# Minibinder mutations against ribosomal protein uL14m

Target, large ribosomal subunit protein uL14m from Neurospora crassa: MIQLKTMLNCIDNSGAALVECAMVVGQKRHASIGDRIVVVVQKQRGADSAGMAASSAATKVKRGDIRHAVVVRTKQKVQRRDGSVVRFDDNACVLINKAGDPIGSRINGVVGQELRKKKWSKILSMAPMQA

Starting minibinder, 91 residues: SDEELDEKQEILLRKMFKLIKPKYNKLVHKVFEFINGGGAHYLKYFTNEKIIDKFVEMLVEKIEERNGKWSEKEFEELLKELFEKIKKANQ

This is the structural model for those sequences.
């Protein structure tokens, strides 16, 4: 279950590798695929030293940043309309700004097709595969 | 509305992480657990940002008083006390 203190892999190219859920948006305790959460960046990806030195970090996140995110995979079993049960091997998210637009430009990996119900069109178009 | 309560909750979250030293993050998480549980009704008394500032100021003072050495039960009782003060201030 995605809830307070849950760690998630960040699978976009925003600069975050690992984030921790600090809040679930919508006054609920648990988040599912397609839900908006507030996260604290716990681990940056191996920072591009040239990018950090060039101050391009205005578009990249740093450890300790508080950002919004969309849950794109969960380890929790989800029963789908066709009767199949799906669970992913990890919990993953994509960082977004307050307006709901992705911070990164690419998503590395599979996202849950439940994102369609929540109409996360930009995330869906950026992902190489939906499952 | 849920959106209004979400905004108040996020403002509280950001101020706590800004003003409370990282070594006390365990207690910050306890505040969030309280608001998501038995203390959820207190969010409506955060009628403006100044009131949230006052709450965080009192919280920081109490955390530093004991160097963060609060049991779970003691800290929950502290939170109730602080929120009741905010509730009274809104009368």
């Amino acid at each position: 279950m995605i809830q307070l203190k849950t760690m998630l892999n960040c699978i976009d190219n925003s600069g975050a590798a690992l984030v921790e859920c600090a809040m679930v948006v919508g006054q609920k305790r648990h988040a599912s695929i397609g839900d908006r959460i507030v996260v604290v960046v716990q681990k940056q990806r191996g920072a591009d030293s040239a990018g950090m030195a060039a101050s391009s970090a205005a578009t990249k996140v740093k450890r300790g940043d508080i950002r919004h995110a969309v849950v794109v995979r969960t380890k929790q079993k989800v029963q789908r309309r066709d009767g199949s049960v799906v669970r992913f091997d990890d919990n993953a998210c994509v960082l977004i700004n307050k307006a709901g637009d992705p911070i990164g430009s690419r998503i590395n990996g599979v996202v849950g097709q439940e994102l369609r119900k929540k109409k996360w069109s930009k995330i869906l178009s950026m992902a190489p595969m939906q499952a | 509305s849920d959106e209004e309560l979400d905004e108040k909750q996020e403002i509280l979250l950001r101020k706590m992480f800004k003003l409370i030293k990282p070594k006390y993050n365990k207690l910050v998480h306890k505040v969030f657990e309280f608001i998501n549980g038995g203390g959820a009704h207190y969010l409506k008394y955060f009628t403006n940002e100044k009131i949230i500032d006052k709450f965080v100021e009192m919280l920081v003072e109490k955390i530093e008083e004991r160097n963060g050495k609060w049991s779970e039960k003691e800290f929950e009782e502290l939170l109730k006390e602080l929120f009741e003060k905010i509730k009274k201030a809104n009368q």

The site spans target strands carrying K5, E20 to V24, V38, V40 and I66 to H68, and target loops carrying L4 and V25 to R29. Binder helices 1 and 2 face it. Below, target residues are labelled as such, and all others are the binder's. All structures and outcomes here are computed predictions about the interface, not measurements.

## 1. R14W

What does R14W in helix 1 do to the starting design?

Prediction: It is predicted to weaken binding. R14 rests against target I66 and hydrogen-bonds to its backbone, while tryptophan keeps only the packing. F17 also loses target V40 and I66, and F32 loses target L4, so the cost may extend beyond one bond.

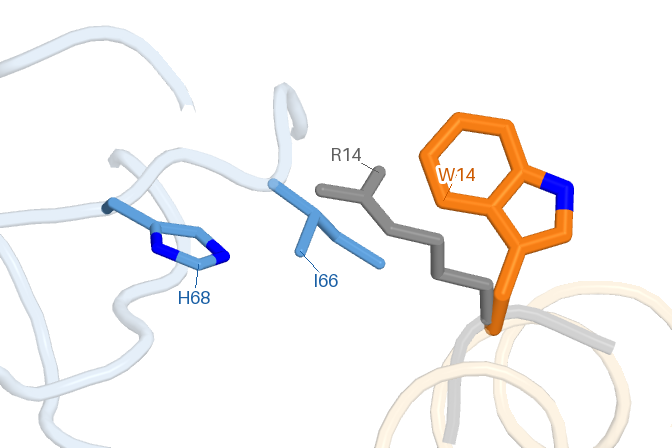
R14W beside target I66 and H68, with the old side chain gray, the new one orange and target residues blue. These views use one predicted model apiece and draw its polar contacts as dashes; the discussion ignores those that don't recur across predictions.

## 2. E10K and E57K

How do two charge reversals, E10K in helix 1 and E57K in helix 4, fare?

Prediction: This design is predicted to bind worse than the start. E10 hydrogen-bonds to target H68, whereas K10 lies against target I66 in a different binding pose. Position 57 has no steady target contact, making E10K the likelier cause.

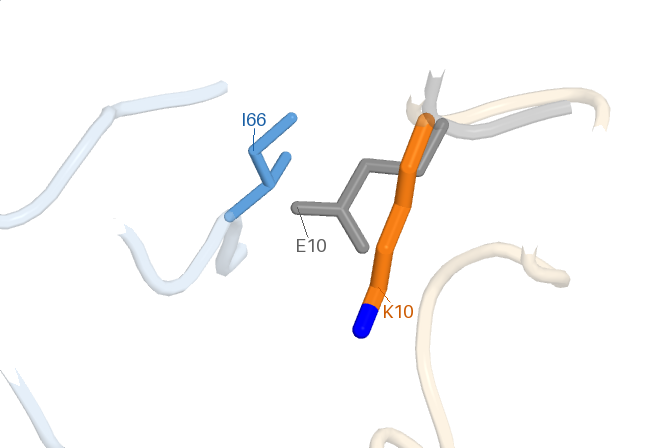
E10K near target I66, with the old binder overlaid on the new pose.

## 3. N36Q and L79V

What follows from N36Q in helix 2 with L79V in helix 5?

Prediction: The pair is predicted to strengthen binding greatly, giving the best design so far. N36 makes a backbone hydrogen bond with target R29; the longer glutamine lies against target L4 and R29. Position 79 has no steady target contact before or after. The added reach may help, but neither mutation is tested alone.

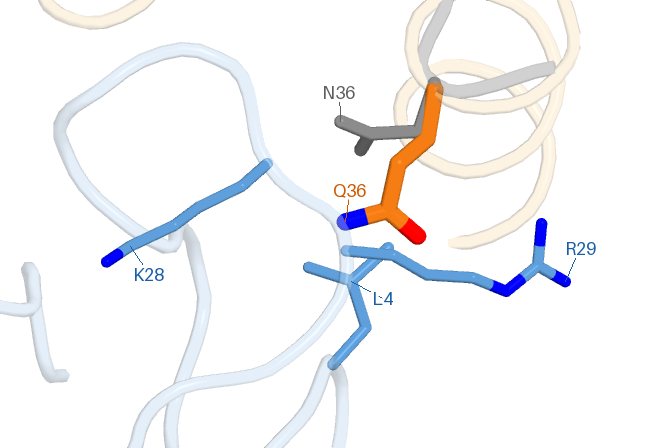
N36Q with target L4, K28 and R29.

## 4. Y24D and Q36N

What if the best design so far takes Y24D, in a loop, and the reversal Q36N?

Prediction: It is predicted to bind about as well, and neither mutation is kept. Position 24 stays off the interface. Asparagine only grazes target L4 and R29, while H29 gains contact with target L4, perhaps compensating.

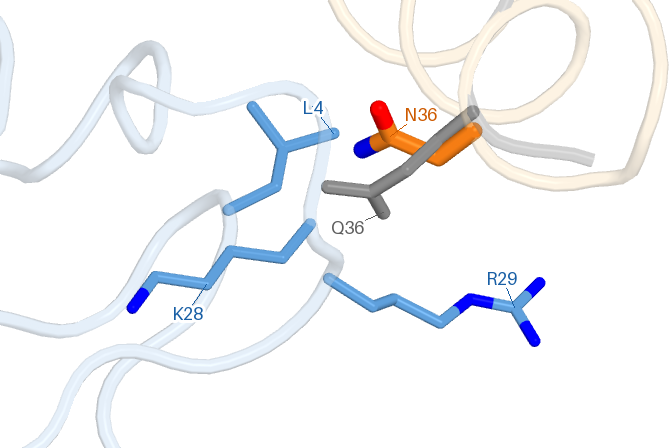
Q36N beside target L4, K28 and R29.

## 5. L27S and Q36N

How does Q36N fare alongside L27S in helix 2?

Prediction: Predicted binding is essentially unchanged, so design 3 stays. Position 27 has no steady target contact, and N36 merely brushes target R29. E10 and F32 gain target M23, H29 gains target L4, and L13 loses target I66. Both reversals caution against crediting glutamine alone for design 3.

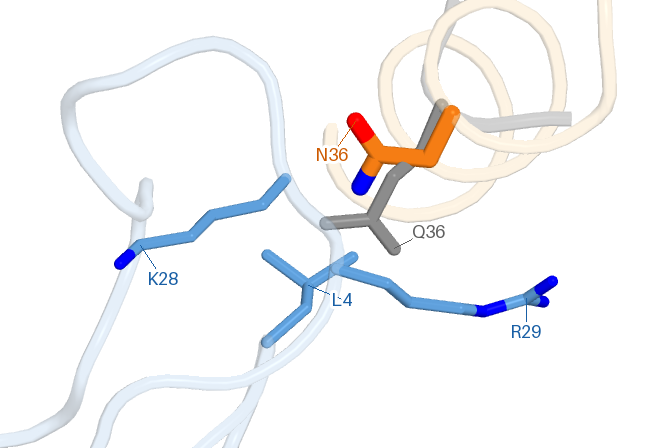
Q36N near target L4, K28 and R29.

## 6. F32M

What is the effect of F32M in helix 2?

Prediction: The design is predicted to bind better, and F32M is carried forward. Phenylalanine contacts target L4, whereas methionine settles against target M23. E10 also gains target M23, though L13 loses target I66. A flexible nonpolar chain may fit here more easily than a rigid ring.

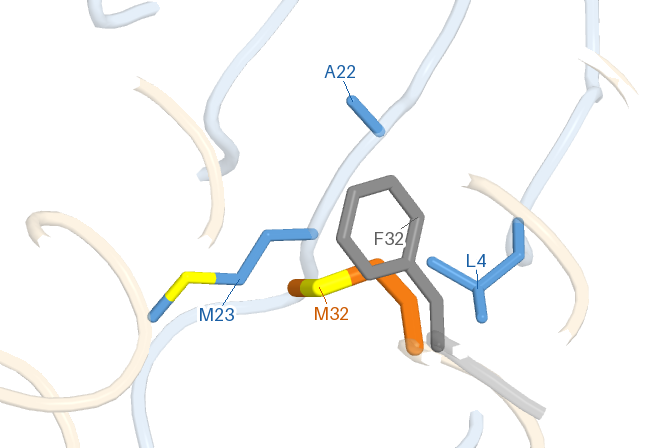
F32M among target L4, A22 and M23.

## 7. L5T and Q9L

How does binding respond to L5T and Q9L in helix 1?

Prediction: Together they are predicted to weaken it. T5 still touches target Q27 and L9 still touches target M23, but leucine cannot replace glutamine's hydrogen bond to target Q27. D6 also loses its bond to that residue's backbone. Q36 trades target L4 for a backbone bond to target V24, apparently without making up the loss.

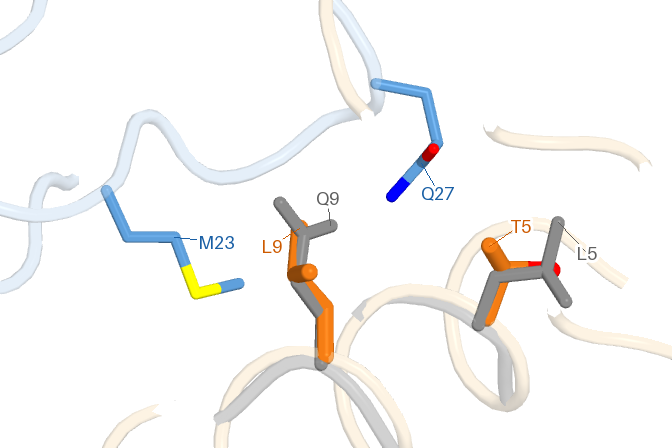
Q9L and L5T beside target M23 and Q27.

## 8. L13A and Q36S

What happens with L13A in helix 1 and Q36S in helix 2?

Prediction: This design is predicted to bind worse than design 6. L13 covers nonpolar target A22 and V38, while alanine only skims target I66. Serine scarcely reaches target L4 and R29. Since shortening residue 36 is tolerated in designs 4 and 5, the lost leucine is the likelier cause.

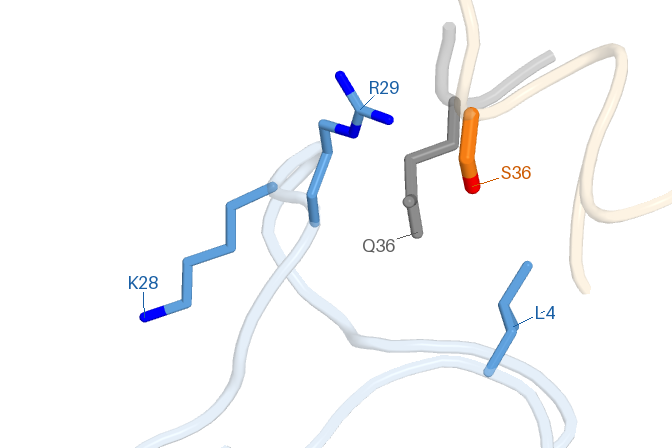
Q36S with target L4, K28 and R29.

## 9. D6T and E10S

What comes of D6T and E10S in helix 1?

Prediction: The pair is predicted to weaken binding sharply. D6 hydrogen-bonds to target Q27 and the backbone of target G26 and Q27, while E10 bonds to target H68. The mutant cannot be placed reliably, so its contacts are unknown. Small hydroxyl groups probably cannot replace this carboxylate network.

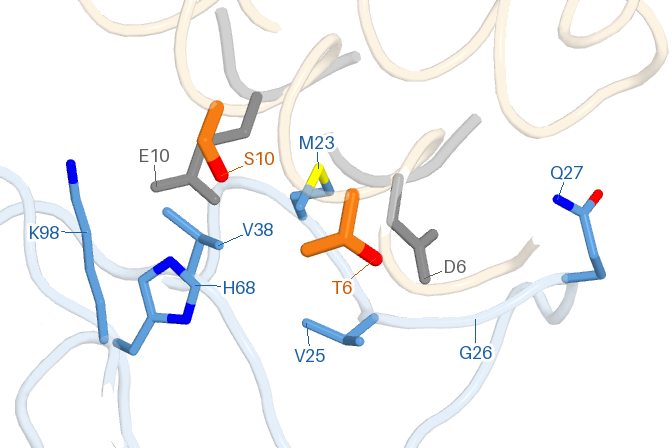
D6T and E10S with target M23, V25, G26, Q27 and H68.

## 10. L5E and Q9M

Where do L5E and Q9M in helix 1 leave the design?

Prediction: It is predicted to bind far worse. E5 still meets target Q27 and M9 meets target M23, but position 9's hydrogen bond disappears. E10, L13 and Q36 lose packing, and K30 nears the like-charged target K5. These changes seem to outweigh a new salt bridge from E7 to target K98.

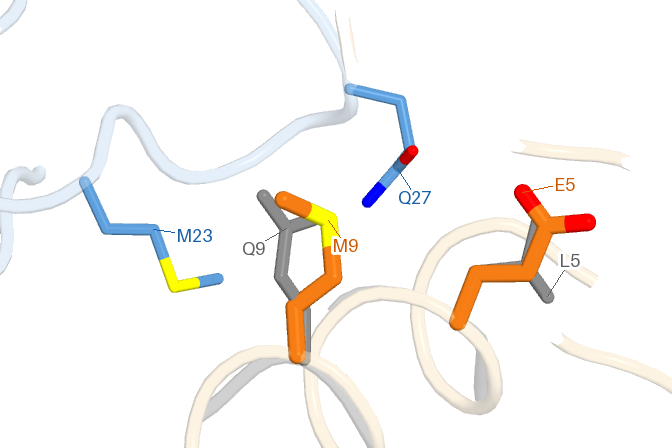
Q9M and L5E beside target M23 and Q27.

## 11. N25R and H29Y

What do N25R and H29Y in helix 2 do?

Prediction: They are predicted to strengthen binding, and both join the best design so far. Tyrosine keeps histidine's contacts with target K5 and A22 and its hydrogen bond to target E20, and now also leans on that glutamate. M32 gains target L4, and E33 forms a salt bridge with target K5. Position 25 makes no steady target contact, so the larger ring is the likelier, though unproven, contributor.

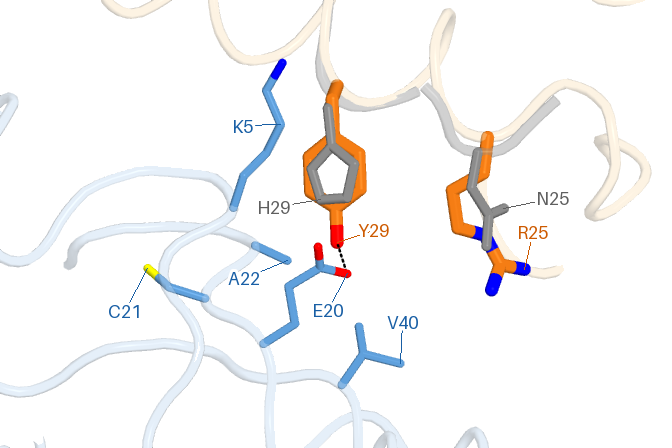
H29Y and N25R with target K5, E20, C21, A22 and V40.

## 12. Q9M

How does Q9M fare by itself?

Prediction: The design is predicted to bind worse than design 11. Methionine preserves contact with target M23 but loses the hydrogen bond to target Q27. Y29 also loses target K5, while E7 pairs with target K98. Similar length seems insufficient without glutamine's amide.

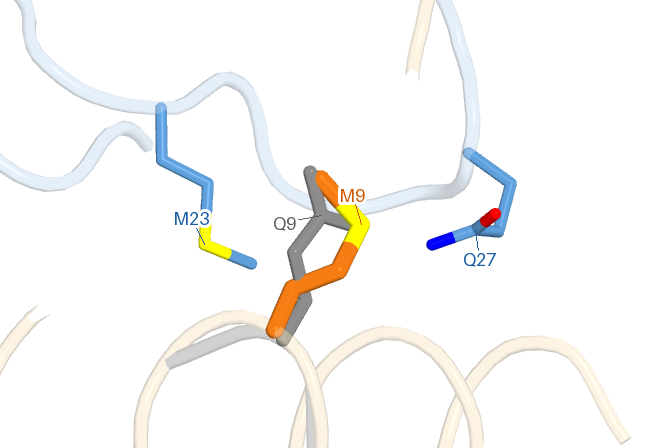
Q9M near target M23 and Q27.

## 13. Q9A and Q36N

What about Q9A combined with Q36N?

Prediction: These mutations are predicted to weaken binding. A9 touches target M23 but cannot bond to target Q27, and D2, L5 and D6 also lose interactions with that glutamine. Residue 36 moves from target L4 to target K28, bonding to its backbone. Loosening around target Q27 plausibly explains the result.

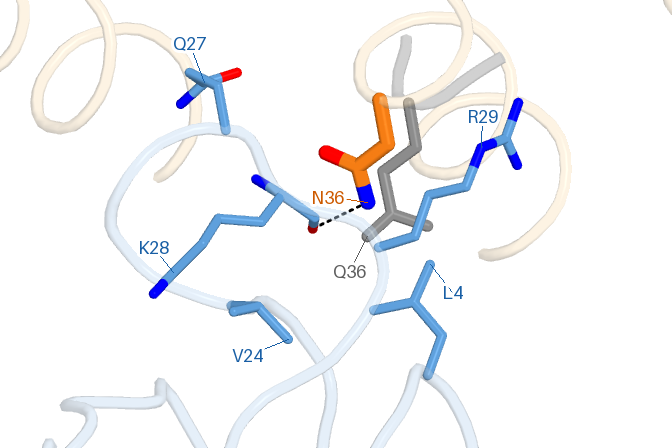
Q36N among target L4, V24, Q27, K28 and R29.

## 14. M32F and G37Y

What results from M32F and G37Y in helix 2?

Prediction: The design is predicted to bind worse. Tyrosine rests on target R29, which glycine hardly reaches, but phenylalanine exchanges methionine's packing against target L4 and M23 for glancing contacts. E33's salt bridge to target K5 also goes. This agrees with design 6, though G37Y may share the cost.

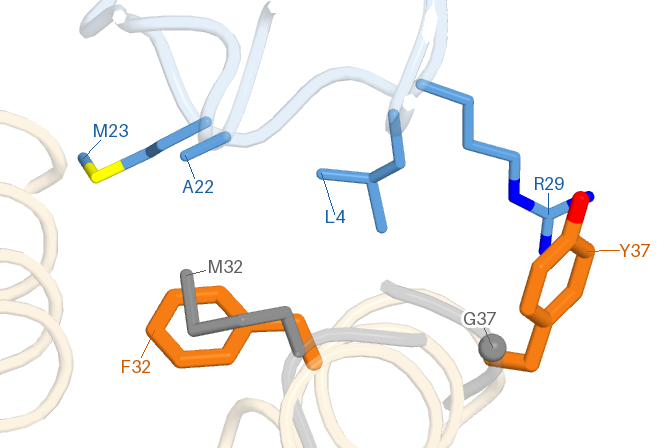
M32F and G37Y with target L4, A22, M23 and R29.

## What the predictions favor

Design 11 is best overall and is predicted to bind far better than the start. It carries N25R, H29Y, F32M, N36Q and L79V.

Final sequence: SDEELDEKQEILLRKMFKLIKPKYRKLVYKVMEFIQGGGAHYLKYFTNEKIIDKFVEMLVEKIEERNGKWSEKEFEELVKELFEKIKKANQ

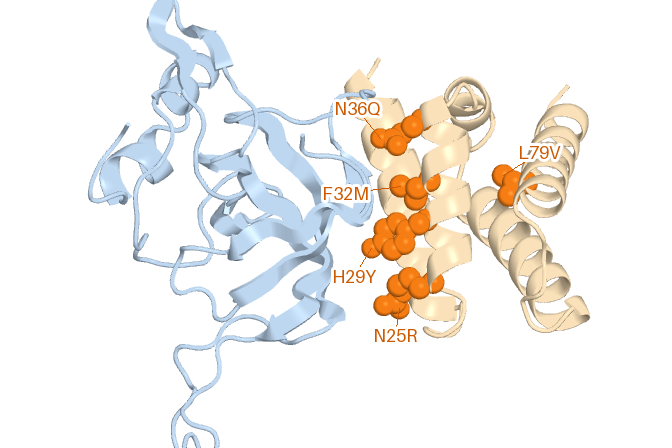
The final complex, with the target pale blue, the binder pale orange and side chains that differ from the start as orange spheres.

On helix 1, the predictions favor hydrogen-bonding side chains: D6 and Q9 for the loop around target Q27, E10 for target H68, and R14 for the backbone of target I66. Beside them, large nonpolar L13 and F17 cover target A22, V38, V40 and I66.

On helix 2, they favor tyrosine at 29 by target E20, flexible methionine at 32 against target L4 and M23, and acidic E33 opposite target K5. Position 36 can accept glutamine or asparagine.

They disfavor nonpolar replacements for Q9, tryptophan at 14 and phenylalanine at 32. Paired mutations also argue against shrinking L13 or removing the acids at 6 and 10.